Engineer: The target is a Knr4/Smi1-like domain-containing protein from Gammaproteobacteria.

Target sequence: MSMNDIEKAIDIINSKPDEADFDGPKDDALIRAAEKTLGLSFPMTYRYFLEKLGCGDIAGQEFYGLIKSDFFNSSIPDAVWITMQVRKNSDLPDNYIIISSTGDGDYVVLNCTKLGIEAPVELWSPGVSGNQPAFKFLANDFGEFFYKQMQSIG

Starting minibinder: MEELLKRLWELLKTDPSFRKRYRAFKVFYQRFRGSLSPSELERPLSYMIERAERRAARRRRRRR

A model of the two together, with the target as the first chain:
Amino acid sequence: MSMNDIEKAIDIINSKPDEADFDGPKDDALIRAAEKTLGLSFPMTYRYFLEKLGCGDIAGQEFYGLIKSDFFNSSIPDAVWITMQVRKNSDLPDNYIIISSTGDGDYVVLNCTKLGIEAPVELWSPGVSGNQPAFKFLANDFGEFFYKQMQSIG
Amino acid sequence: MEELLKRLWELLKTDPSFRKRYRAFKVFYQRFRGSLSPSELERPLSYMIERAERRAARRRRRRR
Repeated sequence: MSMNDIEKAIDIINSKPDEADFDGPKDDALIRAAEKTLGLSFPMTYRYFLEKLGCGDIAGQEFYGLIKSDFFNSSIPDAVWITMQVRKNSDLPDNYIIISSTGDGDYVVLNCTKLGIEAPVELWSPGVSGNQPAFKFLANDFGEFFYKQMQSIG
Repeated sequence: MEELLKRLWELLKTDPSFRKRYRAFKVFYQRFRGSLSPSELERPLSYMIERAERRAARRRRRRR
């Protein structure tokens, strides 16, 4: 079901060429290097996104992915780079990957497992403590999340 | 640097999608200004500008 969602999202992107700028497909060697660097496995729908689109933005919404194999000399929108910077400088647990930003100081994250199964998409609010939840559910997986985002563009 | 700032101003005036991305960049900048070098902080902005300009160039070609 979520693979169907991400394919529908790609159809929306293709219908809006003036608003979209994605880097394009990333190969298996780069994706595997990213997983090794992060210490986790990408869910199937996020891996498909990397294989088809790589990283990019549409209508001002940016989706982090992969750029190049030198992850430590990279920048946004490199998901490996930003995740590693945030892990070093904040309290983000090792099972999360940062895949987008809201622009309000929050991050959109995948709550990954070691098994590479589909993972929930959550909103992470850095610096929240006490009784407020730092993580809020957004979608069952990346495919669902991405399609919802493409539908919201119109 | 002055050239980059001119390109930034043009996009801020003319591109609503770029303005949304720039808001997110400002949050990134504030979060990492204490731990990243000036070039590392500037790199995301340079990338954003290049992408927005590529989009604008594609739009101009389509109108012909």

Analyst: All structures and binding outcomes here come from computation, not from measurement.

Engineer: What happens with K to Y at position 20, R to H at position 21 and R to Y at position 62?

Analyst: The variant ranks lower. In the binder's second helix, Y20 moves its hydrogen bond from the backbone of target A59 to that of S101, and H21 loses the salt bridge to target E62. In the third helix, Y62 loses the bridge to target D18. Shedding positive charge against acidic residues may hurt, but no replacement can be singled out.

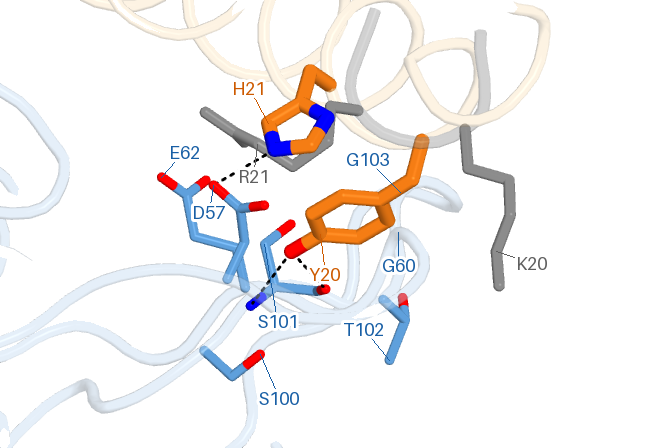
K to Y at position 20 and R to H at position 21 near target E62 and S101, with old side chains gray, new ones orange and target residues blue. In every panel, a dashed line is a polar contact in that particular model; some don't hold up in repeat predictions, and the text doesn't count them.

Engineer: And S to N at position 17, in the second helix?

Analyst: It ranks about the same. Serine rests against target A59; the longer asparagine also reaches G60 and hydrogen-bonds to E19, with no evident benefit.

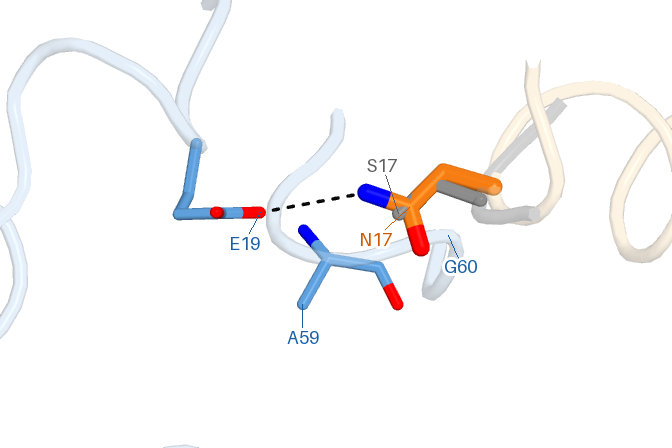
S to N at position 17, beside target E19, A59 and G60.

Engineer: What about R to E at position 31, R to H at position 43 and R to A at position 51?

Analyst: That is a poorer predicted binder, with no reliable placement on the target. In the template, R31 hydrogen-bonds to target G105 and Y107, R43 to the backbone of target S74, and R51 pairs with target D23 and D57. Any of these arginines could matter.

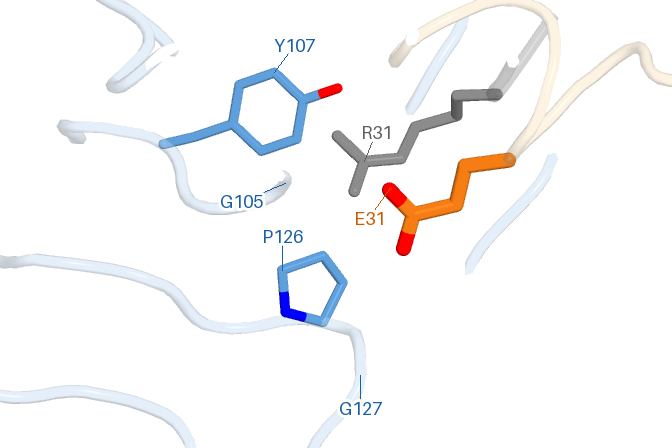
R to E at position 31, near target G105 and Y107.

Engineer: Next, R to K at position 23, V to H at position 27 and F to H at position 32, all in the second helix?

Analyst: The ranking holds level. Position 23 still only grazes target G103, while H27 gains a hydrogen bond to that glycine's backbone. H32 trades phenylalanine's packing on target I82 and Q85 for a hydrogen bond to Y107, which binder R31 loses. These may offset each other.

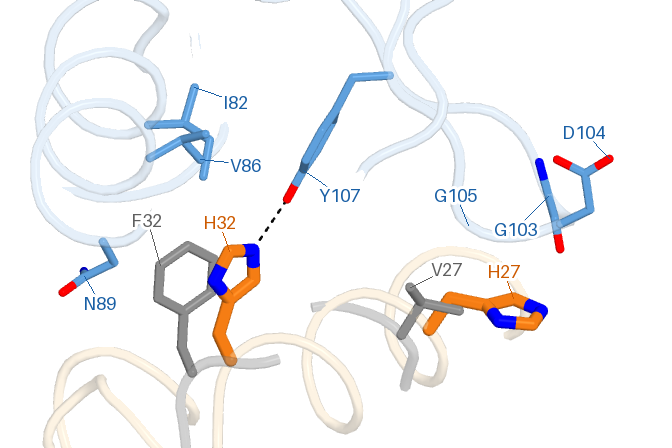
F to H at position 32 and V to H at position 27, near target I82, G103 and Y107.

Engineer: Y to A at position 47, in the third helix?

Analyst: The rank hardly moves. Tyrosine hydrogen-bonds to target D23 and lies against P77, whereas alanine makes no lasting contact, so the ring seems dispensable.

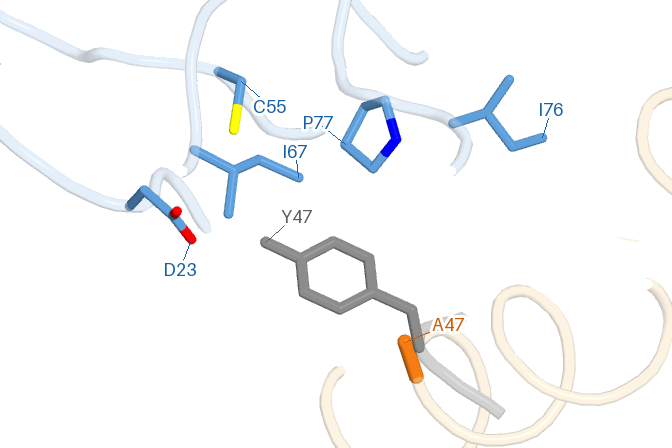
Y to A at position 47, near target D23 and P77.

Engineer: How about A to Y at position 24, V to A at position 27 and R to Y at position 62?

Analyst: This variant ranks lower. Y24 and A27, in the second helix, turn glancing contacts into packing around target G103, while Y62 gives up the salt bridge to target D18. The bulky Y24 may fit poorly, but the contacts don't settle the cause.

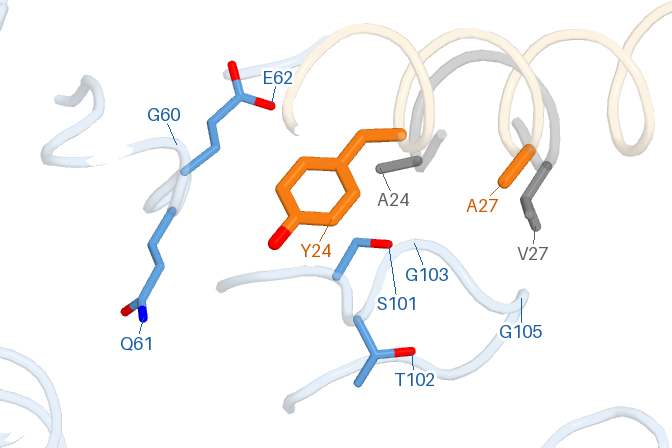
A to Y at position 24 and V to A at position 27, near target T102 and G103.

Engineer: F to D at position 28, R to K at position 43 and R to K at position 62?

Analyst: A poorer predicted binder results, and its position is uncertain. The template's F28, in the second helix, sits on target I76, W81 and I82, a hydrophobic patch ill suited to aspartate. The lysines keep their charge, but R43 is replaced again, so the blame may be shared.

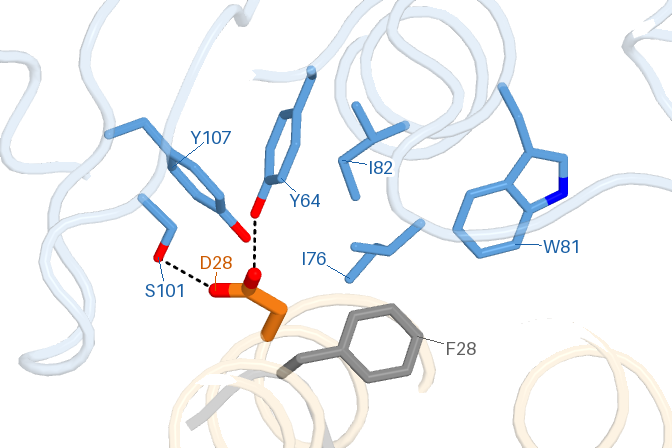
F to D at position 28, near target I76, W81 and I82.

Engineer: What does R to H at position 21 do alone?

Analyst: It leaves the rank essentially unchanged. Histidine keeps the packing on target D57, G60 and E62 without the salt bridge, so losing that bridge cannot by itself explain the first variant.

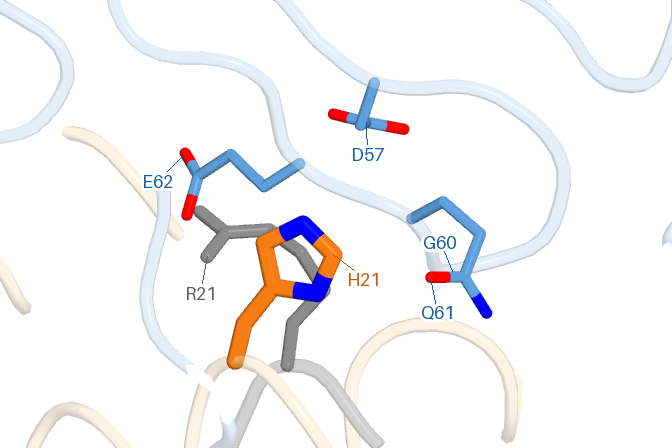
R to H at position 21, beside target D57, G60 and E62.

Engineer: And F to L at position 28, F to H at position 32 and R to Y at position 43?

Analyst: It ranks lower, with no dependable binding geometry. The aromatic cover over target I76, W81 and I82 is altered along with the arginine that bonds to target S74. H32 was tolerated in other company, which points tentatively to position 28 or 43.

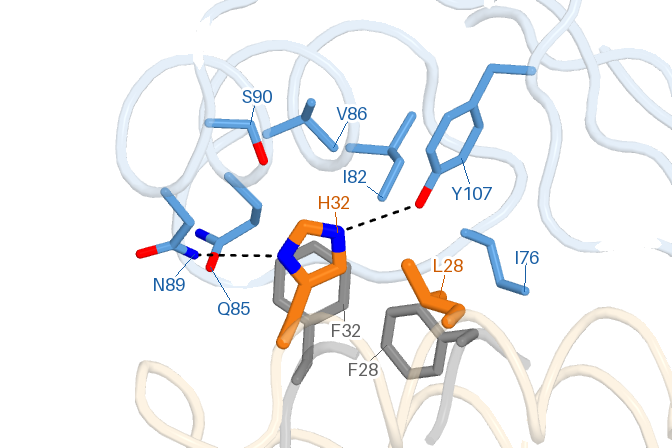
F to H at position 32 and F to L at position 28, near target I76, I82 and Q85.

Engineer: R to L at position 62, by itself?

Analyst: It ranks on a par with the template. Leucine only brushes target D18, losing the salt bridge and the packing on P17. A charge pair at the helix tip is probably exposed to water and worth little.

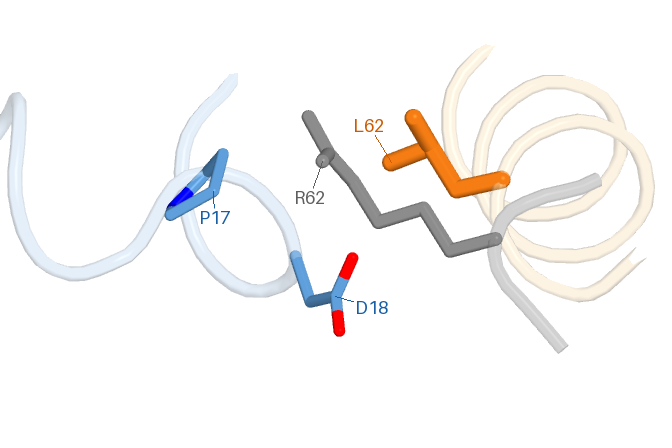
R to L at position 62, near target P17 and D18.

Engineer: R to K at position 58, one turn earlier?

Analyst: The rank is much the same. Lysine loses arginine's hydrogen bond to the backbone of target A20 and its bridge to D21, so these also appear optional.

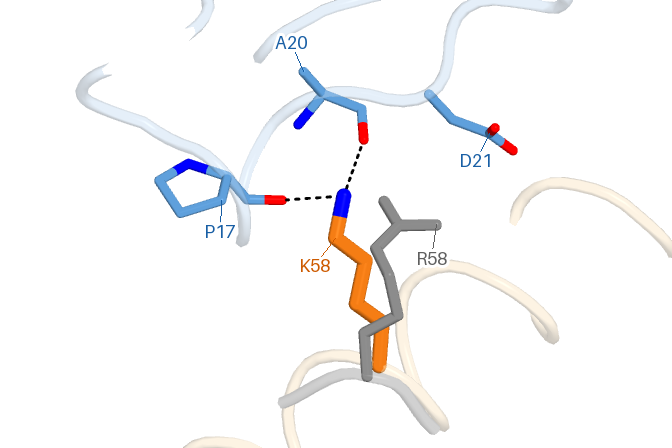
R to K at position 58, near target A20 and D21.

Engineer: L to M at position 36, in the loop between the second and third helices?

Analyst: It is neither a better nor a poorer predicted binder. The side chain moves from target W81 to Q85, and binder P44 picks up W81, perhaps compensating.

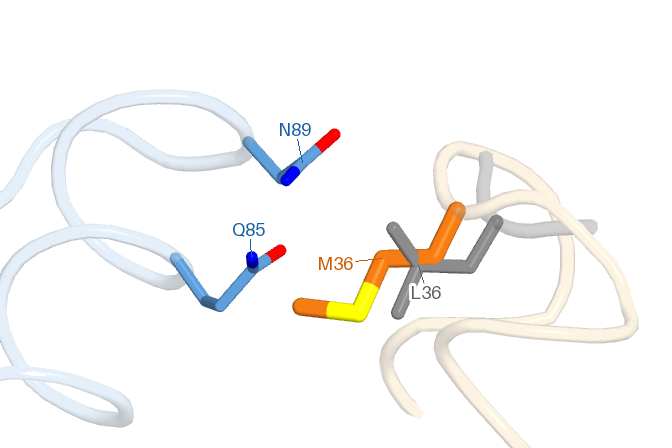
L to M at position 36 near target Q85 and N89, with the old binder laid onto the new pose.

Engineer: S to H at position 35, in the same loop?

Analyst: There is no real change in rank. Serine scarcely reaches target N89, while histidine packs and hydrogen-bonds there, possibly just replacing a bond to water.

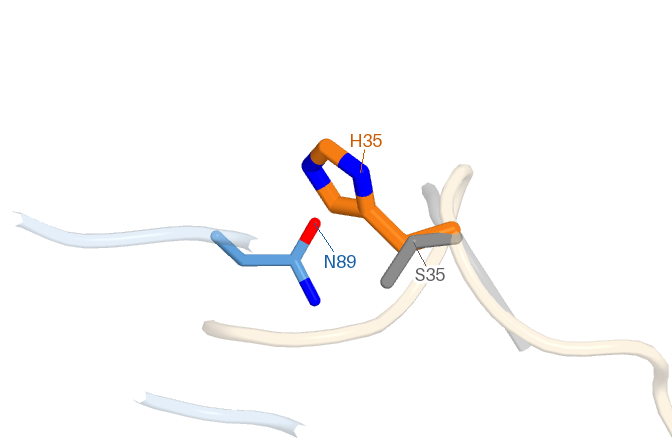
S to H at position 35, beside target N89.

Engineer: R to A at position 62?

Analyst: The variant ranks about level. Alanine leaves target P17 and D18 behind, supporting the leucine result: this arginine looks unnecessary.

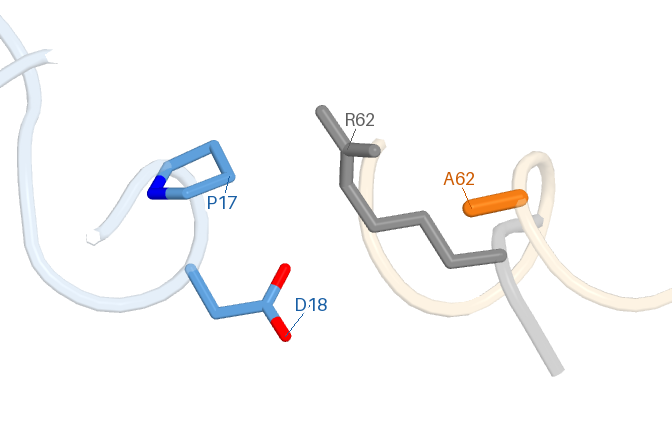
R to A at position 62, near target P17 and D18.

Engineer: A to P at position 24?

Analyst: This ranks higher and becomes the template. Alanine only skims target S101 and G103, whereas proline packs against both. The binder shifts: its F25 meets target I76, its F28 leaves I76 and gains Q85, and its S35 hydrogen-bonds to N89. Proline often strains a helix, but here its compact ring may improve the seating.

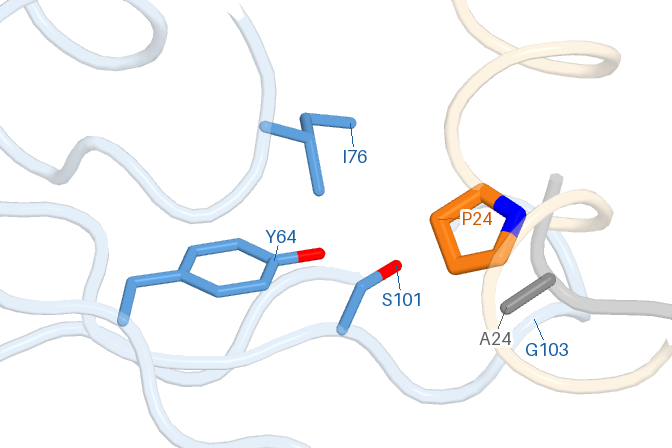
A to P at position 24, beside target S101 and G103.

Engineer: P to N at position 44, early in the third helix?

Analyst: It is a better predicted binder and is carried forward. Asparagine keeps proline's packing on target S75 and W81, and exchanges a backbone hydrogen bond to S75 for a bond to the backbone of I76. The binder shifts again, bringing its P24 onto target T102. An amide plausibly suits this loop's available backbone groups.

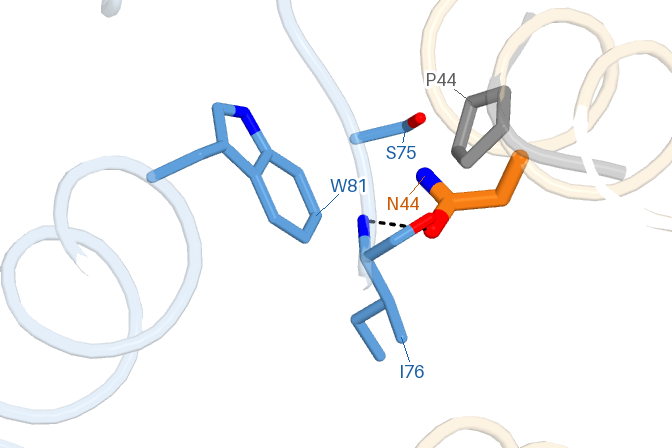
P to N at position 44 near target S75, I76 and W81, with the old binder laid onto the new pose.

Engineer: R to F at position 43, next door?

Analyst: It ranks far lower. Phenylalanine lies against target S74 and S75 but cannot make arginine's hydrogen bond to the S74 backbone, and binder R51 loses its bridge to target D23. Every variant replacing R43 has ranked lower, even with lysine, so arginine's reach and hydrogen bonding may matter beyond its charge, though only this variant isolates the position.

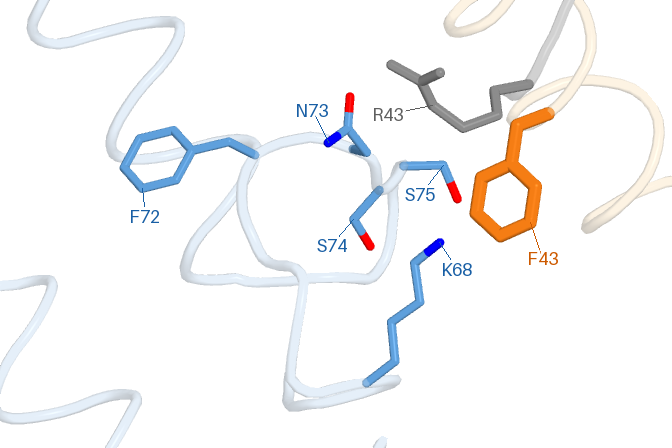
R to F at position 43, near target N73, S74 and S75.

Engineer: F to M at position 32, S to T at position 37 and R to K at position 55?

Analyst: Together they rank higher, giving a new template. Flexible M32 rests on target Q85 and N89, where phenylalanine touched V86 and N89. Loop position 37 has no persistent contact either way. In the third helix, K55 keeps the bridge to target D57 and adds packing on A20 and a hydrogen bond to the E19 backbone. The credit cannot be divided.

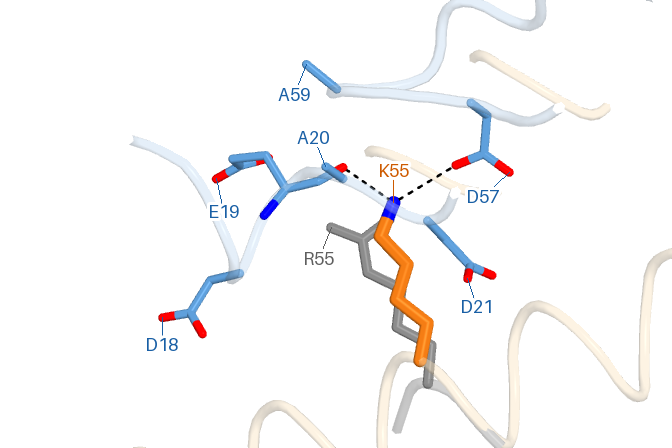
R to K at position 55, near target E19, A20 and D57.

Engineer: P to V at position 24?

Analyst: The two rank about equally, so proline stays. Valine packs on target S101 and T102, though not G103. Compact nonpolar bulk may therefore matter more than proline's ring.

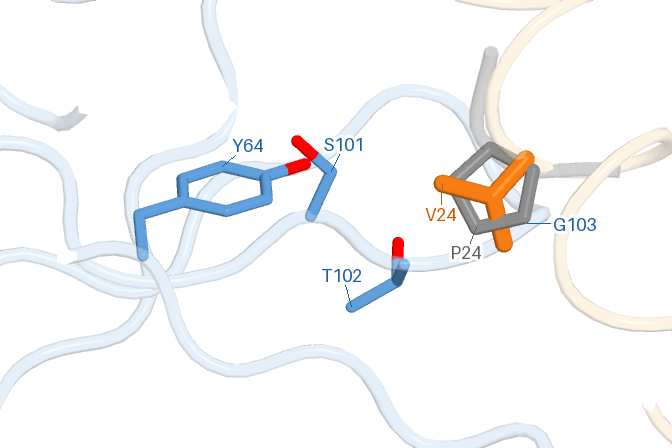
P to V at position 24, beside target S101, T102 and G103.

Engineer: Which design is best overall?

Analyst: The template carrying P24, M32, T37, N44 and K55. It is a far better predicted binder than the start, with a confidently modelled interface.

Final sequence: MEELLKRLWELLKTDPSFRKRYRPFKVFYQRMRGSLTPSELERNLSYMIERAERKAARRRRRRR

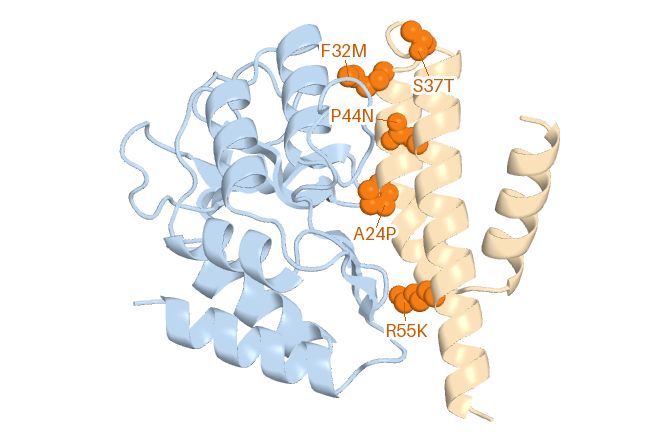
The final complex, with the target pale blue, the binder pale orange and side chains differing from the start as orange spheres.

Engineer: What does this target want from a binder?

Analyst: Most clearly, the predictions favor binder R43 and N44 hydrogen-bonding to the backbone of the target loop from N73 to I76, and proline or valine at binder position 24 against target S101 and T102.

Less firmly, since they were replaced only in groups, they favor binder F28 on target I76, W81 and I82, binder R31 toward target G105 and Y107, and binder R51 and K55 among the target's acidic D21, D23 and D57, with M32 beside target Q85 and N89. Binder positions 17, 21, 35, 36, 47, 58 and 62 tolerated individual replacements without improving.

The predictions argue against replacing binder R43, especially with phenylalanine, and more tentatively against aspartate at position 28 or tyrosine at position 24.